# Antibody Fv substitutions against a DUF4258 domain-containing protein

Target, a DUF4258 domain-containing protein: MPRLTKHSITRLEQRCGVSKKNAPTVAKRAFKRGITHAETHGNLHRFLDTLYLSQKKGTNMRIYGNAVYVFKEDVLITVINIPKNLMEDVKELKKMKGIS

Starting Fv, numbered sequentially along each chain: VH: EVQLVESGGGLVQPGGSLRLSCAASGFTVKPDYAHWVRQAPGKGLEWVARIRLQSGRTNYADSVKGRFTISADTSKNTAYLQMNSLRAEDTAVYYCARDTYSKYYDYIAYWGQGTLVTVSS VL: DIQMTQSPSSLSASVGDRVTITCRASQDIYAAVAWYQQKPGKAPKLLIYSAKSLQSGVPSRFSGSGSGTDFTLTISSLQPEDFATYYCQQDWSNKYTFGQGTKVEIK

In silico complex, binder last:
């Protein structure tokens, strides 16, 4: 089960509308079911490459819902909004993987 | 060898219609998108439209939106551009293009020879 | 829409010169830039993709740099076959745009 920081709980509420009460459940789902960096293509992959390089340390990312969940091992570090121009790509990728 | 062959260009009056075709062959891995790009005589390149071959999702330049329709028949490896309500400023060489396929990225790498569309009275 | 402002619009250079062409995006486009070469009567040819990556079969005298909003195509030693028009193109948005082109002529 992923652990959460104070920062990531705040970001989940601010950026995803996820209550503090629900944050652990959503983080667990993102960790287990989210789309990985390696599963992405095109500009979505390019966006994730840029995020990865900006972290300067090995992290792993999951696309879940409409956001990027950034983990270090099993700790949710932050949640980042996906640029609007990429949201059609996210919707198509979710359908291909059977994720709503 | 990848080949893209456009057809259907010609002379047409303002307000008229024309349909362009682009037959593709020689791909070992199918690209994600088909594109149309045009170039008015003596002018630069202008992207016109794309279609995602797997989903049919389309995008258009504002200059042609509502007048042009891109489509594809993947069983024939052919893309089309239906051009309606043509105007003089639509006069151009029309290139079909395809991206290359890679595991992670798309970029336009393959181009046809172009077909001339002239819109004139 | 994302505008790509290319400069200069034309230049004259001698064989062996180092040539630089710049392209500025109206917003952050990360590395979603390609560069094309076009000779008269021919279709464009891809040179550089993802801002810095050299397309297969393109001579190593061509290079790309930049990220974000400012991008450069460099020809380190201009050759006779390099006289052409060069275009940058963004593929970040779902509505692609080209720069207006740079014509490179022999002096």
């Amino acid at each position: 089960m992923p652990r959460l920081t104070k920062h990531s709980i705040t970001r989940l509420e601010q950026r995803c509308g996820v209550s503090k009460k629900n944050a652990p459940t959503v983080a667990k789902r993102a960790f287990k079911r989210g789309i990985t960096h390696a599963e992405t293509h095109g500009n979505l992959h390019r966006f994730l490459d840029t995020l990865y390089l900006s972290q300067k340390k090995g992290t792993n990312m999951r696309i879940y819902g409409n956001a990027v969940y950034v983990f270090k091992e099993d700790v949710l570090i932050t949640v980042i909004n996906i640029p609007k121009n990429l949201m059609e790509d996210v919707k198509e990728l979710k359908k291909m993987k059977g994720i709503s | 060898e990848v080949q893209l062959v456009e057809s259907g260009g010609g002379l047409v009056q303002p307000g008229g219609s024309l349909r362009l075709s682009c037959a593709a062959s020689g791909f070992t891995v199918k690209p994600d998108y088909a594109h149309w790009v045009r170039q008015a005589p003596g002018k630069g390149l202008e992207w016109v439209a794309r279609i995602r071959l797997q989903s049919g999702r389309t995008n258009y330049a504002d200059s042609v939106k509502g007048r042009f329709t891109i489509s594809a028949d993947t069983s024939k490896n052919t893309a089309y551009l239906q051009m309606n309500s043509l105007r003089a400023e639509d006069t151009a060489v029309y290139y079909c293009a395809r991206d290359t396929y890679s595991k992670y990225y798309d970029y336009i790498a393959y181009w046809g020879q172009g077909t001339l569309v002239t819109v004139s009275s | 829409d994302i505008q790509m402002t290319q400069s200069p619009s034309s230049l004259s250079a001698s064989v062996g010169d180092r040539v630089t062409i710049t392209c500025r995006a109206s917003q952050d486009i990360y590395a979603a830039v390609a560069w094309y070469q076009q000779k008269p009567g021919k279709a464009p040819k891809l040179l550089i993709y993802s801002a810095k990556s050299l397309q297969s079969g393109v001579p190593s005298r061509f290079s790309g740099s930049g990220s974000g909003t400012d991008f450069t195509l460099t020809i380190s030693s201009l050759q006779p076959e390099d006289f052409a028009t060069y275009y940058c193109q963004q593929d970040w948005s779902n509505k692609y745009t080209f720069g207006q082109g740079t014509k490179v002529e022999i002096k």

All structures and effects described here came from computation rather than experiment.

## VH S102D

VH S102D left predicted binding essentially unchanged and was not kept. Ser102, in CDR-H3, only grazed target His41, as did the aspartate, so the added charge apparently found no useful partner.

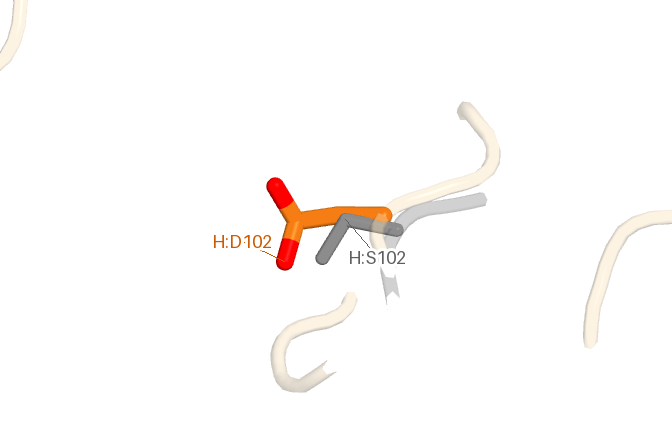
VH S102D, with the old side chain in gray and the new in orange; target residues, blue in other close-ups, are too distant to be drawn. The close-ups each come from a single predicted structure, whose polar contacts are dashed; only those that persist from model to model count as bonds in the text.

## VH Y104L + VL Y30F + VL A32L

Together, VH Y104L + VL Y30F + VL A32L caused a large predicted loss. In the parent, VH Tyr104 lay against target Ala38 and His45 and shared a backbone hydrogen bond with Gly42. In CDR-L1, VL Tyr30 touched target Thr50 and VL Ala32 touched Arg46. The variant could not be placed reliably on the target, and no single substitution could be blamed.

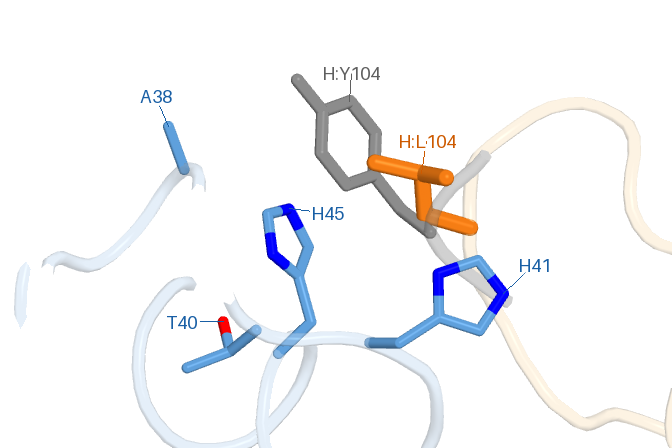
VH Y104L with target Ala38, Thr40, His41 and His45.

## VH D32E

Computed binding held level with VH D32E, and the parent was retained. Aspartate and glutamate at this CDR-H1 position both hydrogen-bonded to target His41, suggesting that either length of acidic side chain could reach it.

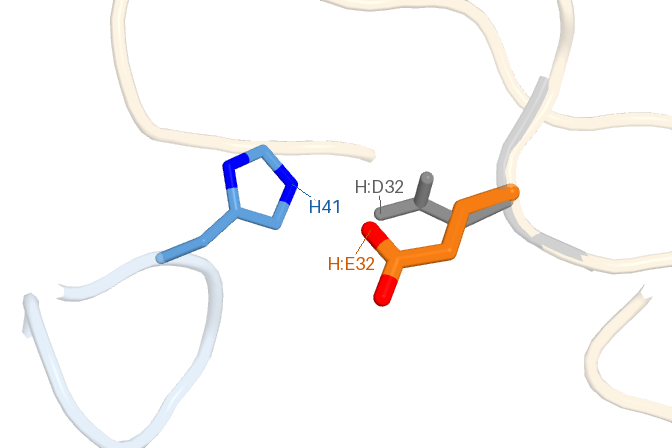
VH D32E with target His41.

## VL S50G

VL S50G was predicted to be neutral and was not adopted. Ser50, in CDR-L2, hydrogen-bonded to target Arg46, whereas glycine made no lasting contact. That bond probably contributed little, perhaps because other Fv residues also held the arginine.

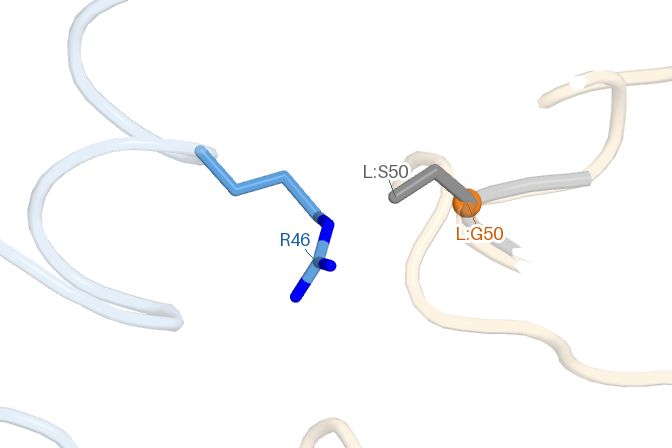
VL S50G with target Arg46.

## VL Y30K

VL Y30K was expected to hurt, so tyrosine stayed. Lysine still rested against target Thr50, and VH Tyr104 gained a backbone hydrogen bond to His41, so the contacts did not explain the loss. A positive charge may have been poorly suited to the surface near target Phe47 and Arg46.

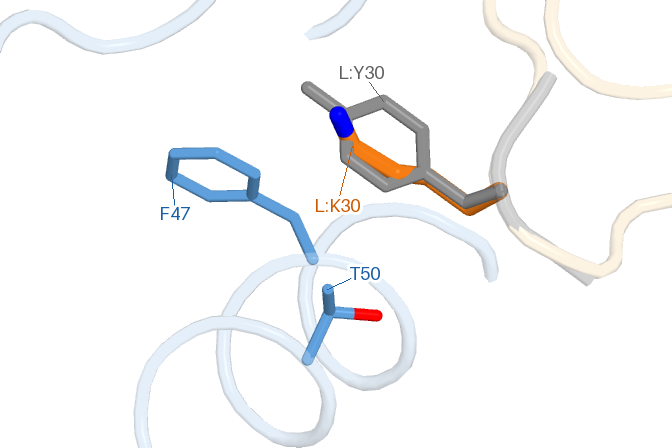
VL Y30K with target Phe47 and Thr50.

## VH R57P + Y105F + D106S

Computed binding fell sharply with VH R57P + Y105F + D106S. In the parent, Arg57 of CDR-H2 formed salt bridges with target Asp89 and Glu92. In CDR-H3, Tyr105 hydrogen-bonded to target Asp49, and Asp106 to target His41. The substitutions removed both charges and the tyrosine hydroxyl, and no dependable binding mode emerged. Their separate effects were unresolved.

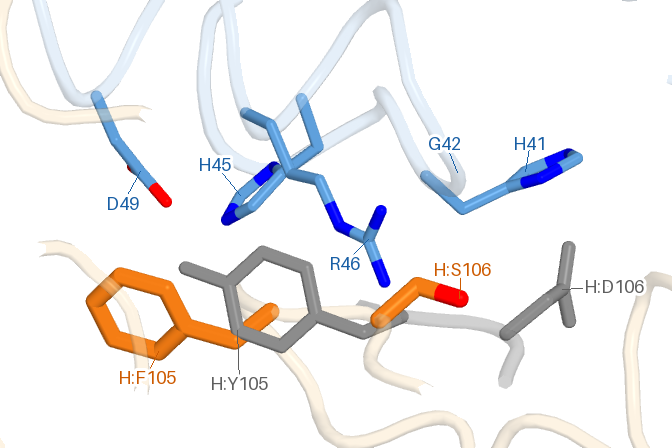
VH Y105F + D106S with target His41, Gly42, His45, Arg46 and Asp49.

## VH Y104K

VH Y104K gave a predicted gain and became the parent. Lysine gave up the tyrosine's packing against target Ala38 but kept the His45 contact and the backbone pairing with Gly42, and its backbone also bonded to His41. Elsewhere, the VL Ala31 backbone gained a hydrogen bond to target Arg46, and VL Trp92 exchanged packing against Phe47 for Arg46. The slimmer, flexible side chain may have let both chains settle more favorably.

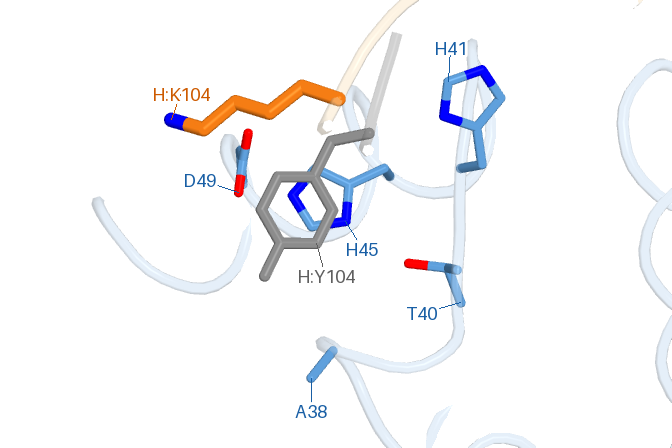
VH Y104K with target Ala38, Thr40, His41, His45 and Asp49.

## VH Y105H

A large predicted loss followed VH Y105H, which was discarded. Tyrosine had lain against target His45 and Arg46 while hydrogen-bonding to Asp49; the shorter histidine merely brushed Arg46. The rest of CDR-H3 also changed partners: VH Lys103 took over the Gly42 backbone bond from Lys104, and VH Tyr101 lost its packing against target His41. Tyr105 thus appeared to anchor the loop.

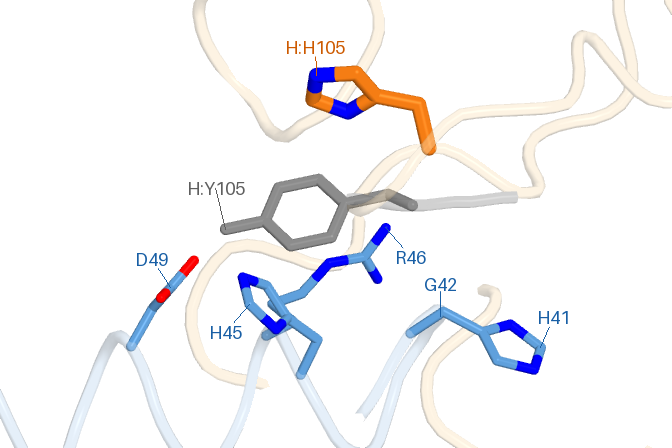
VH Y105H with target His41, Gly42, His45, Arg46 and Asp49.

## VH Y101V + VH D106G + VL D91V

The combination VH Y101V + VH D106G + VL D91V was expected to hurt severely. VH Tyr101 and Asp106 had engaged target His41 by packing and hydrogen bonding, respectively, while the backbone of VL Asp91, in CDR-L3, bonded to target Asn43. The variant's placement was too uncertain to show which change mattered, and the parent stood.

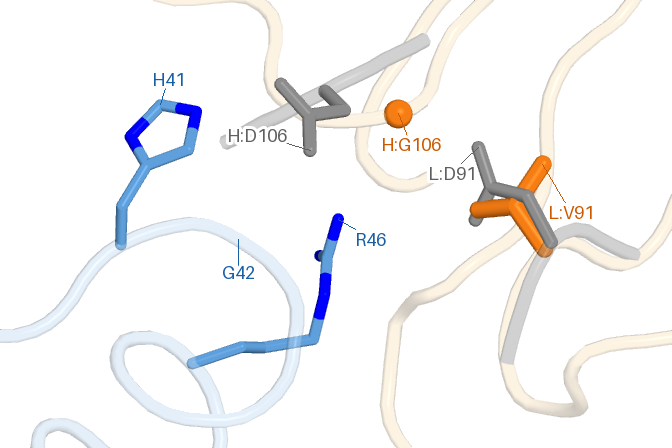
VH D106G + VL D91V, laid onto the parent's pose, with target His41, Gly42 and Arg46.

## VL D91Y

On its own, VL D91Y sent computed binding far down and was set aside. No trustworthy complex was obtained. Since the aspartate's hydrogen bond to target Asn43 came from its backbone, which tyrosine could also supply, that contact offered no explanation. The ring may have fitted poorly among this parent's surrounding residues.

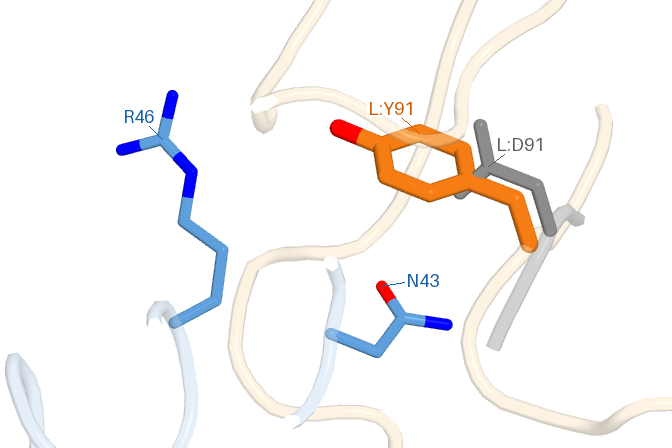
VL D91Y with target Asn43 and Arg46.

## VH S55G

Computed binding went down with VH S55G, and serine was retained. Ser55, in CDR-H2, hydrogen-bonded to target Glu92, while glycine made no persistent contact. VL Ala31 and Trp92 also lost their contacts with target Arg46, although Trp92 regained Phe47. The serine may have helped set the position of the whole Fv.

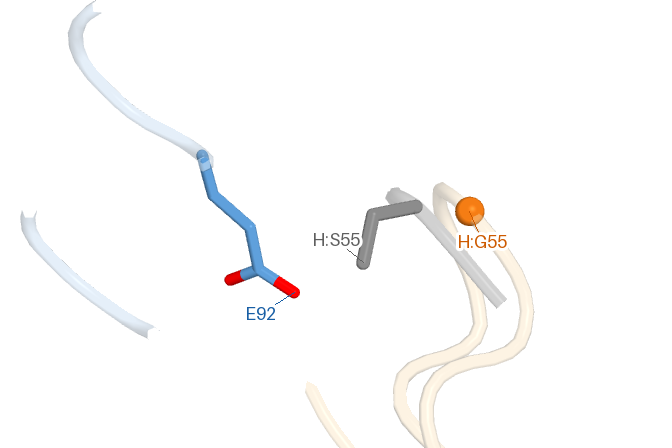
VH S55G with target Glu92.

## VL Y30M

VL Y30M made no appreciable difference to predicted binding, leaving the parent in place. Methionine covered target Phe47 and Thr50, as tyrosine did in this parent. Given the loss with lysine, the site seemed to prefer a sizable uncharged side chain without requiring a ring.

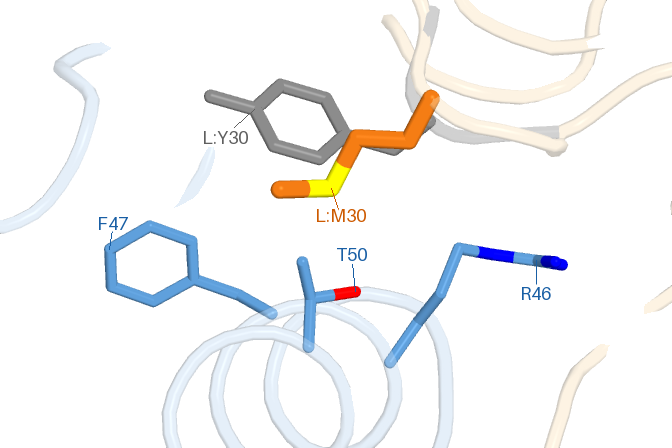
VL Y30M with target Arg46, Phe47 and Thr50.

## VH D106Y

VH D106Y was expected to help and was carried forward. The aspartate's hydrogen bond to target His41 disappeared, and tyrosine only skimmed His41 and Gly42. However, VH Tyr101 now hydrogen-bonded to His41, VH Lys104 traded its backbone bond to His41 for a bond to the target Ala38 backbone, and VL Tyr30 reached Arg46. The benefit was therefore probably indirect, arising through neighboring residues.

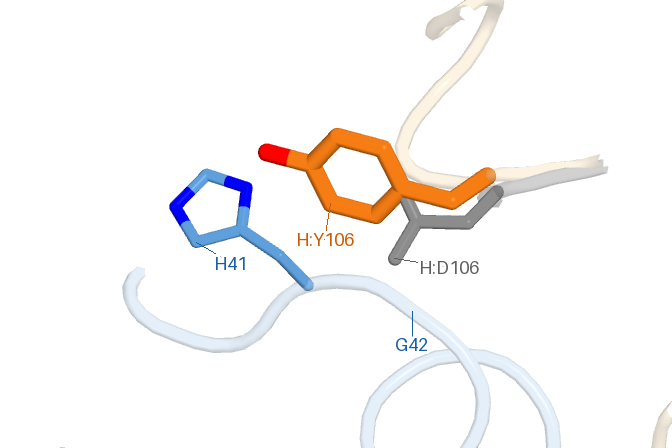
VH D106Y with target His41 and Gly42.

## VL A31G + V33L + D91Y

Computed binding went up with VL A31G + V33L + D91Y, and this variant became the parent. Gly31 and Tyr91 preserved the backbone hydrogen bonds to target Arg46 and Asn43, respectively, and position 33 stayed out of steady contact, so the contacts did not account for the gain. D91Y alone had caused a large predicted loss in the earlier parent. The CDR-L1 substitutions, the intervening VH D106Y, or both may have helped accommodate the ring.

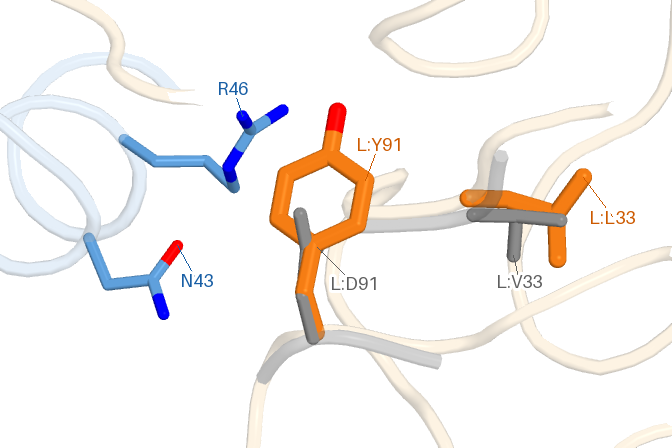
VL D91Y + V33L with target Asn43 and Arg46.

## VH D32A + VH A34T + VL Y30L

VH D32A + VH A34T + VL Y30L produced a large predicted loss and was dropped. Neither VH position touched the target consistently, before or after. VL Tyr30 had spanned target Arg46, Phe47 and Thr50, and leucine kept none of these contacts. VH Arg57 also lost packing against target Glu92, and VH Tyr101 its hydrogen bond to His41. Leucine may have lacked the necessary reach, although its effect was not isolated.

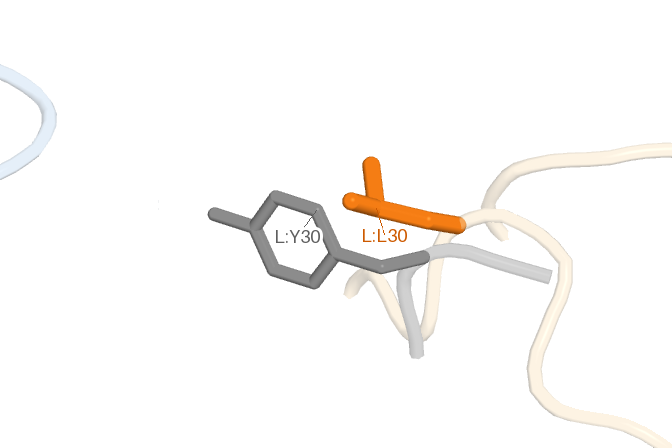
VL Y30L, with the parent laid onto the variant's pose and no target residue near enough to be drawn.

## VH S55T

With VH S55T, computed binding dropped steeply, and the parent was kept. Threonine maintained the hydrogen bond to target Glu92 and also pressed against that residue. VH Arg52 gained packing against Glu92, and VH Arg57 and Asn59 formed polar contacts with target Glu88, while VL Tyr30 lost Arg46. These mostly added contacts did not explain the loss, though the extra methyl group may have shifted the Fv unfavorably.

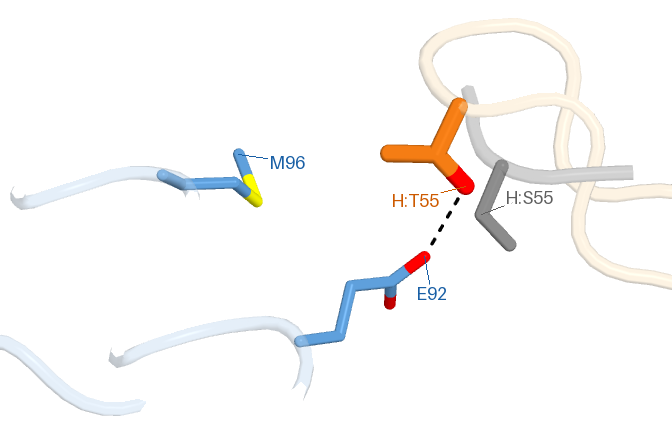
VH S55T with target Glu92 and Met96.

## Final design and the target's preferences

The best design carried VH Y104K + D106Y and VL A31G + V33L + D91Y. It showed a large predicted gain over the start, with a confidently modelled interface.

Final Fv: VH: EVQLVESGGGLVQPGGSLRLSCAASGFTVKPDYAHWVRQAPGKGLEWVARIRLQSGRTNYADSVKGRFTISADTSKNTAYLQMNSLRAEDTAVYYCARDTYSKKYYYIAYWGQGTLVTVSS VL: DIQMTQSPSSLSASVGDRVTITCRASQDIYGALAWYQQKPGKAPKLLIYSAKSLQSGVPSRFSGSGSGTDFTLTISSLQPEDFATYYCQQYWSNKYTFGQGTKVEIK

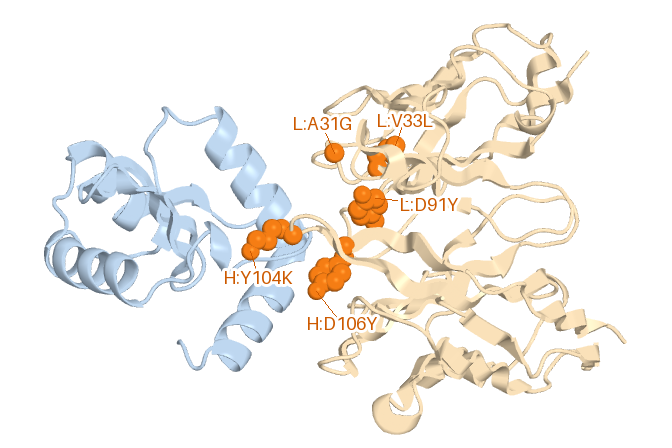
The final complex, with the target in pale blue, the Fv in pale orange and side chains differing from the start as orange spheres.

Along the target stretch from Ala38 to Thr50, the predictions favored tyrosine at VH 105, bridging His45, Arg46 and Asp49, and lysine over tyrosine at VH 104, beside Ala38 and Gly42. Target His41 was held by VH Tyr101, with tyrosine preferred to aspartate at neighboring VH 106. At VL 30, the target's Phe47 and Thr50 suited a long, uncharged side chain, either tyrosine or methionine.

The target's acidic Glu88, Asp89 and Glu92 were met by VH Arg52 and Arg57, alongside a small hydroxyl from VH Ser55. VL Trp92 linked the two regions, contacting target Asn43, Phe47, Pro83 and Asn85, among others. Neither it nor the arginines were varied alone, so their importance was inferred from contacts.

The predictions disfavored histidine at VH 105, lysine at VL 30, and glycine or threonine at VH 55. Tyrosine at VL 91 was part of a predicted gain only in the company of VL A31G + V33L and VH D106Y.